# Nanobody design against ApaG

The target was the bacterial protein ApaG: MTDETVYERTTEGITVRVLPIFLDEQSEPERGHYLWAYQVLIVNRGARTVQLMRRHWIVTDAFGRVQEVEGEGVVGEQPILAPGAQFDYTSGTPLPTPSGFMGGSYLMRDDTGRELTVAIPTFSLNSPESAGHLH

The starting nanobody, numbered sequentially along its chain, was: QVKLQESGGGLVQPGGSLRLSCASSVPLFKRNITGWYRQAPGKQRELVAGIFSPDRLRYADSVKGRFTISRDDAKNTVFLQMNSLTTEDTAVYYCNALEIRPGDNYNYWGQGTQVTVSS

Structure prediction before any mutation:
């Protein structure tokens, strides 16, 4: 397999792809600090120009504890995506556990002023420790 | 105050090479996701190359095989070696470090260095 597993979901012609990456060098499992990057690609396969206005992330750790992050844009930008255009960015999240999952949505506005909620695929956050962990 | 300073940009002919450098005023790159981004006029900023860990490097499809990202932790410096340049590589190149924090992440950006590929 030449690439990692990619999570993908399409809402009204807007495709969101996510690739999570465990950061073994930056993580400190002995201190309960587990870090992941995630690379996001957003592709407008629809017929209207859209602008990403806000993000909403829902992060769940291995004990079911939920943290939400909401704000304007992504990485300091509110990208405008004409039909066929795409935007990619990298971000990340800490967890206090060796595994968890994330998901959420983007609020977008099209060129008529209509707002739409674009789903982010739910993706797993796994680490080498979680692959071998027995309870 | 953390400062990132890019250097090595300039004018180059198609097929040429450039090496970009980005120095940090503090130890930054080993502890954080590090990357080079570029933005051409009228286009969105895009990831060119990133270091996620010593064995996890990522490249944009358009630069694979031509560009190499590397890091010198002793000098707090990240590099981008750019070979076989084409006019499509003309852009302002930005160095970035991404610090993952509880709640909200923080991006450190340089000022950018212009790369122009033209005959």
């Amino acid at each position: 397999m030449t690439d990692e597993t990619v999570y993908e979901r399409t809402t009204e012609g807007i495709t969101v792809r996510v690739l999570p990456i465990f950061l073994d060098e930056q993580s400190e499992p002995e201190r309960g600090h587990y870090l992941w990057a995630y690379q996001v690609l957003i592709v407008n396969r629809g017929a209207r120009t859209v602008q990403l206005m806000r993000r909403h992330w829902i992060v769940t750790d291995a004990f079911g504890r939920v943290q939400e992050v909401e704000g304007e844009g992504v990485v300091g930008e509110q990208p405008i995506l004409a039909p066929g255009a795409q935007f990619d960015y990298t971000s990340g999240t800490p967890l206090p556990t060796p595994s968890g999952f994330m998901g959420g949505s983007y609020l977008m506005r099209d060129d008529t002023g209509r707002e739409l909620t674009v789903a982010i695929p739910t993706f797993s956050l796994n680490s080498p420790e979680s692959a071998g962990h027995l309870h | 105050q953390v400062k990132l300073q890019e250097s090595g940009g300039g004018l180059v002919q198609p097929g040429g090479s450039l090496r970009l450098s980005c120095a940090s005023s503090v130890p930054l790159f080993k502890r954080n996701i590090t990357g080079w981004y570029r933005q051409a006029p009228g286009k969105q900023r895009e990831l060119v190359a990133g270091i996620f860990s010593p064995d996890r490097l990522r490249y944009a499809d358009s630069v694979k095989g031509r560009f190499t990202i590397s890091r010198d932790d002793a000098k707090n410096t990240v590099f981008l070696q750019m070979n076989s340049l084409t006019t499509e590589d003309t852009a302002v190149y930005y160095c970035n470090a991404l610090e993952i924090r509880p709640g909200d992440n923080y991006n450190y950006w340089g000022q950018g260095t212009q790369v122009t590929v033209s005959s």

Every structure and binding outcome here came from computational prediction, and none was measured experimentally.

1. The binder's Phe52 was changed to Arg, Ser53 to Tyr and Asn107 to Gly. Phe52 had packed on target Ile21, Leu23, Ala37, Gln39 and Thr90; Ser53 grazed Asp24 and Glu25, and Asn107 had no stable partner. The predicted loss was large, and the starting design remained the baseline. No reliable pose emerged, perhaps because a charge suited the largely nonpolar site of Phe52 poorly.

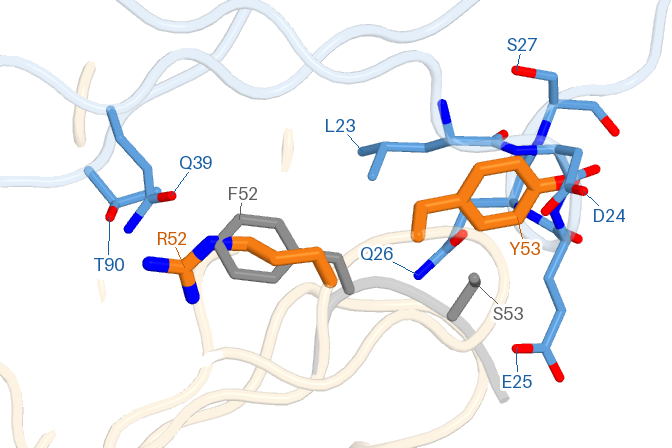
Phe52 to Arg and Ser53 to Tyr, overlaid on the earlier pose near target Leu23, Glu25 and Thr90 (old side chains gray, new orange, target blue). These views use one predicted model apiece and draw its polar contacts as dashes; only those that persist from model to model count as bonds in the text.

2. Next came Lys30 to Met in CDR1 and Arg56 to Leu in CDR2. Lys30 had brushed target Glu25 and Gln26, and Arg56 target Ile21 and Phe22. Computed binding held level, so the baseline stood. Met30 found no lasting contact and Leu56 only skimmed Ile21, suggesting little was at stake.

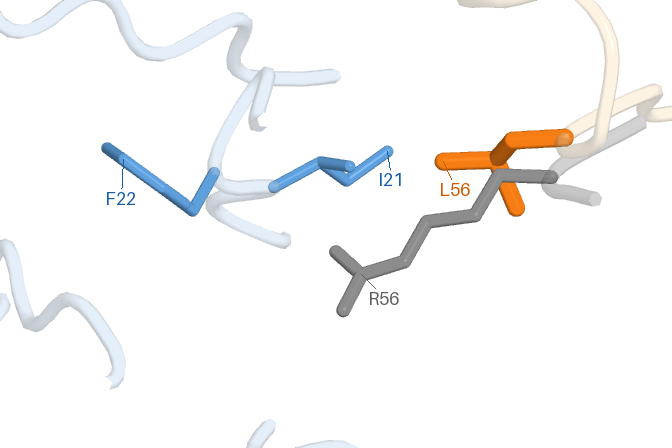
Arg56 to Leu beside target Ile21 and Phe22.

3. In CDR3, Arg101 became Phe and Pro102 became Leu; both had lightly touched target Pro94. Predicted binding was essentially unchanged, and neither substitution was kept. Leu102 packed on target Gln67 and Pro94, while Phe101 remained peripheral. The added nonpolar contact apparently earned little.

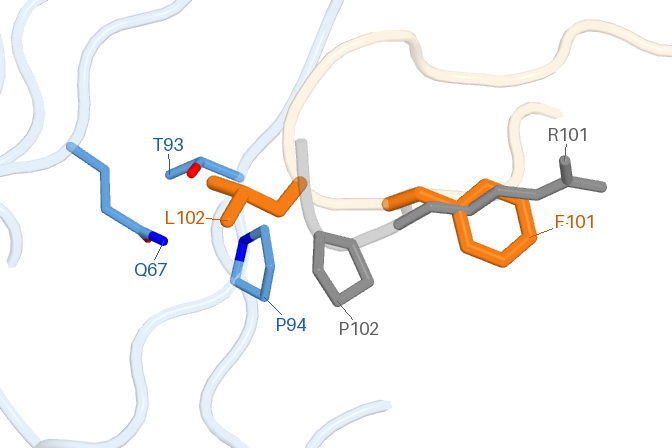
Pro102 to Leu and Arg101 to Phe near target Gln67, Thr93 and Pro94.

4. This round paired Lys30 to Tyr with Pro54 to Lys. Lys30 had grazed target Glu25 and Gln26, and Pro54 rested against Glu25. The result was a predicted gain and a new baseline. Both new side chains touched the target only faintly, but the backbones of binder Phe29 and Asn32 now hydrogen-bonded to Gln26, and binder Ser53 packed on Glu25. The loops may have settled better, though neither substitution could be credited alone.

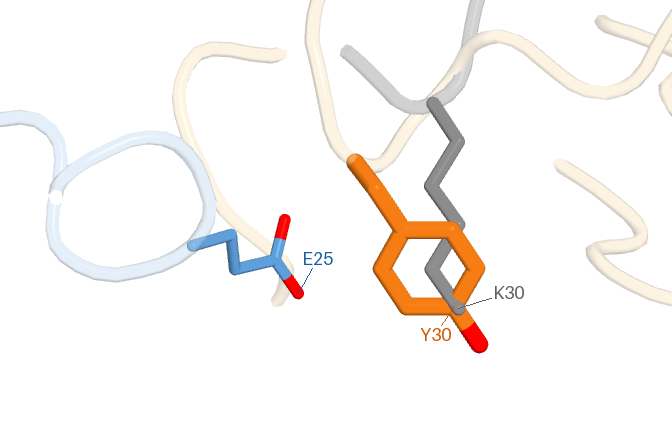
Lys30 to Tyr near target Glu25.

5. Phe29 to Tyr and Phe52 to Tyr each added a hydroxyl. The Phe29 backbone had bonded to target Gln26, and Phe52 occupied the patch around target Ile21 and Leu23. Computed binding went down, and both were discarded. Tyr52 formed hydrogen bonds to target Gln39 and Thr90 but left Leu23, while Tyr29 lost its backbone bond. The new bonds probably failed to repay those losses and the cost of shedding water.

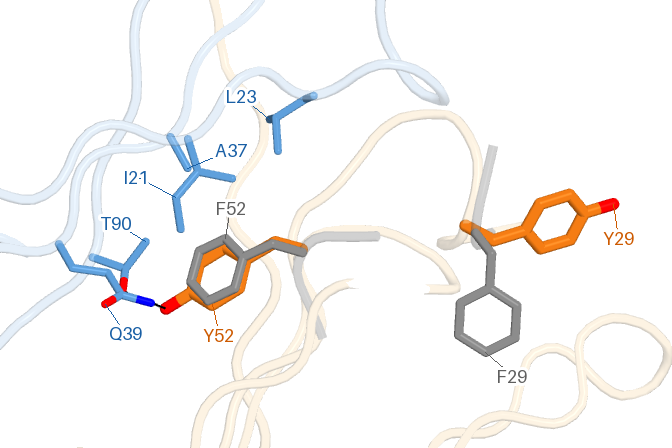
Phe52 to Tyr and Phe29 to Tyr, with target Ile21, Leu23, Gln39 and Thr90.

6. Ile33, which lay against target Leu23, became Val. Ile100, which packed on target Leu35, Ala37, Gly92 and Thr93, became Arg. The pair was predicted to destabilize the complex severely and was dropped. Val33 retained its contact, whereas Arg100 merely skimmed Leu35 and Thr93. A long, charged side chain on this mostly nonpolar surface was the likelier cause.

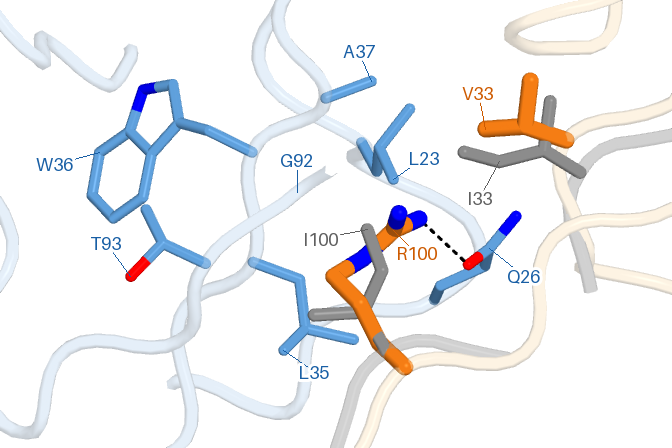
Ile100 to Arg and Ile33 to Val near target Leu23, Leu35, Ala37 and Thr93.

7. The substitutions were Arg58 to Leu and Asn107 to Tyr. In the baseline, Arg58 leaned on target Gln39, and Asn107 had no steady partner. Computed binding went up, and both were carried forward. Leu58 packed on target Leu19 and Gln39. Tyr107 covered target Val75 and hydrogen-bonded to the backbone of Thr90, a residue that binder Tyr37 now also bonded to. Both substitutions plausibly helped by burying nonpolar surface.

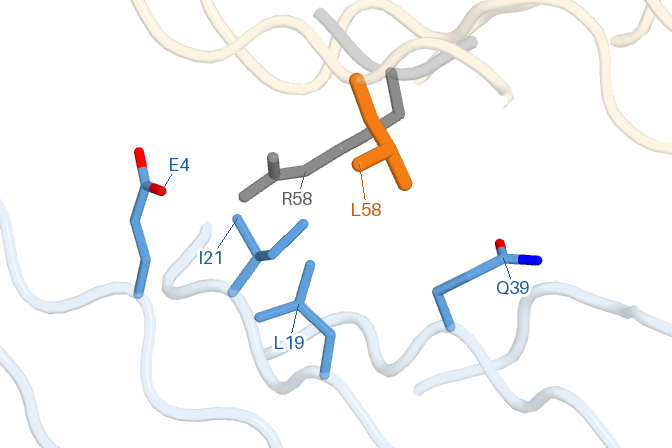
Arg58 to Leu among target Glu4, Leu19, Ile21 and Gln39.

8. Tyr30, lightly touching target Glu25 and Gln26, became Ser, and Tyr107, engaged with target Val75 and Thr90, became His. A predicted loss left the baseline in place. His107 kept Val75 but not the Thr90 bond, perhaps for lack of reach. Ser30 made no stable contact, and both CDR1 backbone bonds to Gln26 disappeared, as did binder Arg71's salt bridge to Glu25.

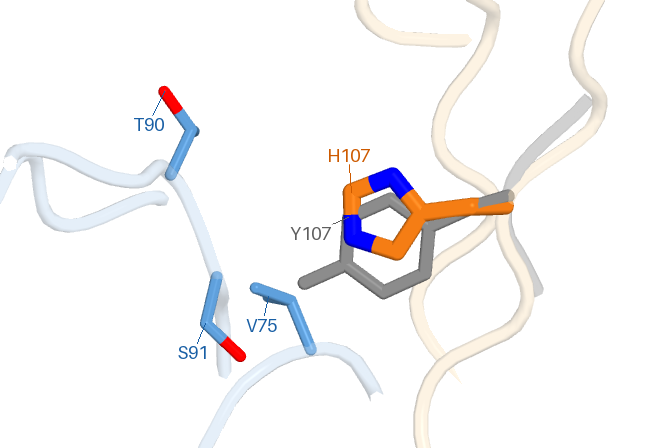
Tyr107 to His beside target Val75, Thr90 and Ser91.

9. Asn32 to Asp accompanied Leu98 to Tyr. The Asn32 backbone had bonded to target Gln26, and Leu98 sat on target Thr90 and Ser91. Computed binding fell sharply, so neither was retained. Asp32 lost its bond, and Tyr98 packed only on Ser91. The larger ring may have fitted badly, and Asp brought negative charge toward an already acidic target loop.

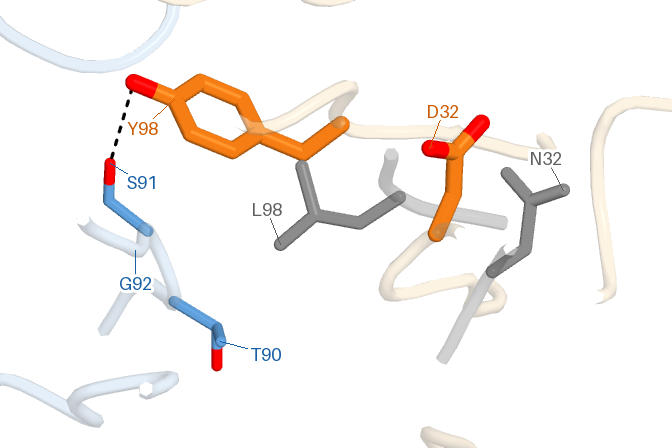
Leu98 to Tyr and Asn32 to Asp, with target Thr90, Ser91 and Gly92.

10. Within CDR3, Ile100 became His and Tyr107 became Glu. Ile100 had packed on target Ala37, Gly92 and Thr93, and Tyr107 engaged target Val75 and Thr90. The predicted loss was steep, and the baseline stayed. The complex could not be placed confidently, so no new contacts could be read. Making both packing residues more polar probably removed too much support.

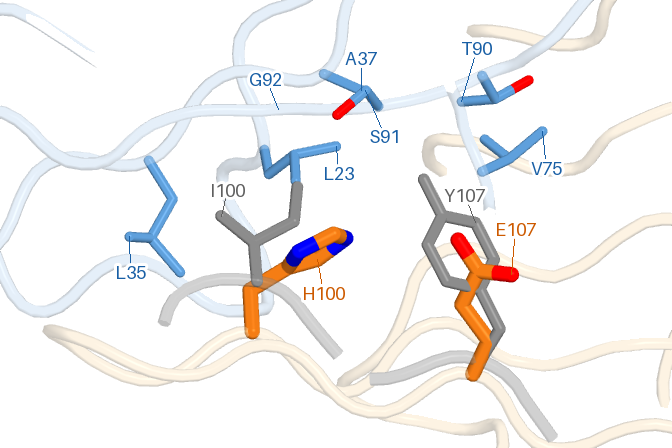
Ile100 to His and Tyr107 to Glu, overlaid on the earlier pose near target Ala37, Val75, Thr90 and Gly92.

11. This round combined Ser53 to Ala, Pro102 to Glu and Tyr107 to Asp. The old residues had packed on target Glu25, Pro94 and Val75, respectively, with Tyr107 also bonding to Thr90. Together the substitutions were predicted to destabilize the complex greatly, and were set aside. Ala53 and Asp107 kept only glancing contacts, and Glu102 shifted to target Gln67. Packing thinned at several sites, so no single cause could be assigned.

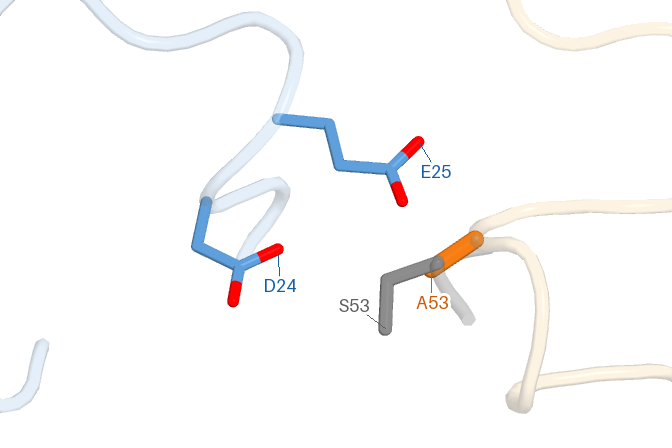
Ser53 to Ala beside target Asp24 and Glu25.

12. Phe52 to Tyr added a hydroxyl, and Tyr107 to Phe removed one. Phe52 had contacted target Ile21, Leu23, Ala37 and Thr90, and Tyr107 target Val75 and the Thr90 backbone. Computed binding declined, and the baseline stood. Both rings kept their packing; Tyr52 gained a hydrogen bond to Thr90, while Phe107 could not make one. A hydroxyl seemed more useful at 107 than at 52, although the effects were not separated.

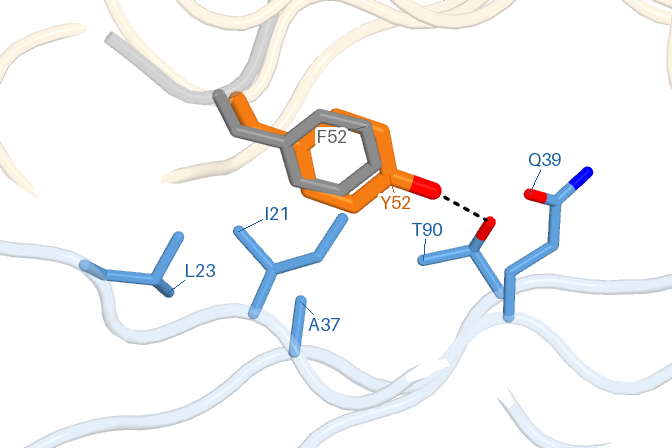
Phe52 to Tyr against target Ile21, Leu23, Ala37 and Thr90.

13. Ser53, resting on target Glu25, became Thr, and Ile100, on target Ala37, Gly92 and Thr93, became Leu. This gave a predicted loss and was not adopted. Thr53 added contact with target Leu23, but Leu100 held only Gly92, and binder Pro102 left target Pro94. Since Leu and Ile differ mainly in branching, shape apparently mattered at 100 as well as hydrophobicity.

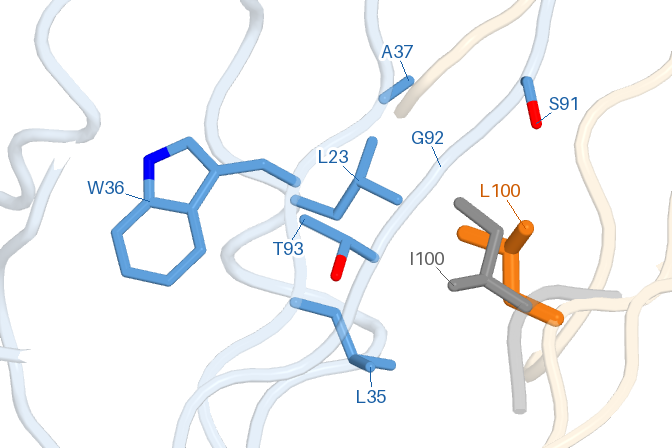
Ile100 to Leu near target Ala37, Gly92 and Thr93.

14. Arg31 became Lys and Asn105 became His. Arg31 had brushed target Gln26, while Asn105 hydrogen-bonded to target Ser91 and the Gly92 backbone. Computed binding scarcely moved, and the baseline was kept. Lys31 remained marginal. His105 preserved the Gly92 bond and traded the Ser91 bond for packing on Gly92, seemingly an even exchange.

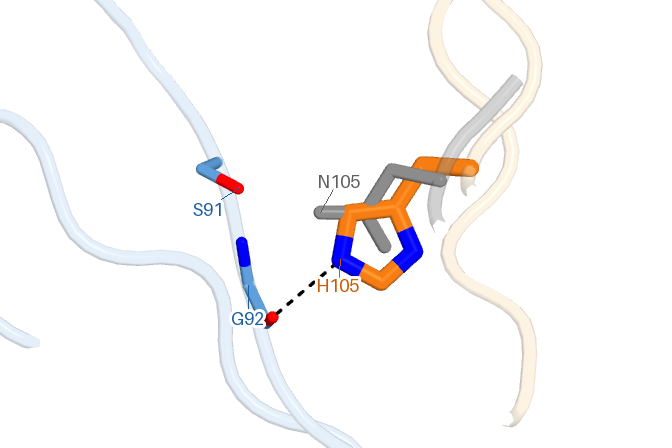
Asn105 to His beside target Ser91 and Gly92.

15. The substitutions were Ile33 to Val, Ser53 to Thr and Arg56 to Lys, whose old side chains had packed on target Leu23, Glu25 and Ile21, respectively. They were predicted to stabilize the complex and formed the new baseline. Val33 kept Leu23, Thr53 spanned Leu23 and Glu25, and Lys56 added a hydrogen bond to the target's Phe22 backbone. The backbones of binder Phe52 and Lys54 bonded to Gln26 and Glu25. CDR2 probably fitted more closely, and the earlier losses involving Val33 and Thr53 now pointed more firmly to position 100.

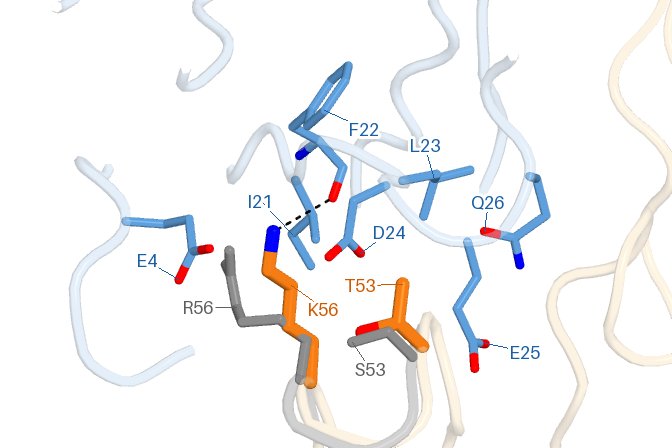
Arg56 to Lys and Ser53 to Thr along target Ile21, Phe22, Leu23 and Glu25.

The best design carried the substitutions from rounds 4, 7 and 15, with a confidently modelled interface and a large predicted gain over the start: QVKLQESGGGLVQPGGSLRLSCASSVPLFYRNVTGWYRQAPGKQRELVAGIFTKDKLLYADSVKGRFTISRDDAKNTVFLQMNSLTTEDTAVYYCNALEIRPGDNYYYWGQGTQVTVSS

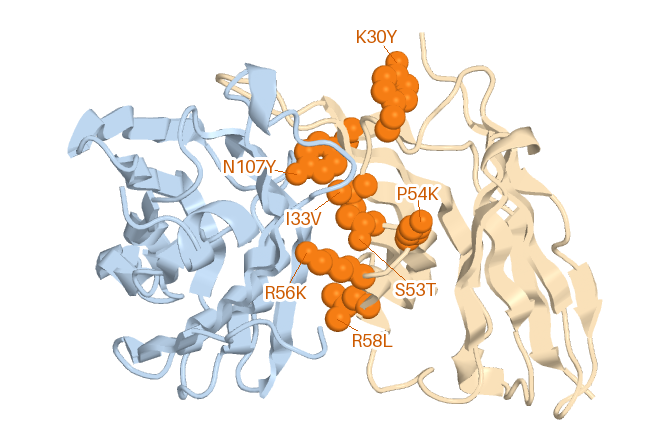
The final complex, with the target pale blue, the binder pale orange and the substituted side chains as orange spheres.

The predictions favored well-fitted nonpolar side chains on the target's strands: binder Phe52 over Ile21, Leu23, Ala37 and Thr90, Ile100 over Ala37, Gly92 and Thr93, Leu98 on Thr90 and Ser91, and Leu58 by Leu19. At binder position 107 they favored Tyr, which both covered target Val75 and reached the Thr90 backbone. Around target residues 22 to 26, they favored backbone hydrogen bonds from CDR1 and CDR2, supported by binder Thr53, Lys56 and the Arg71 salt bridge to Glu25.

Designs fared worse in prediction when they carried charged or more polar residues at binder positions 52 or 100, Leu at 100, Tyr at 98, Asp at 32, or any tested replacement for Tyr107. Because substitutions always came in groups, these preferences remained inferences, best supported at 52, 100 and 107, where the pattern recurred.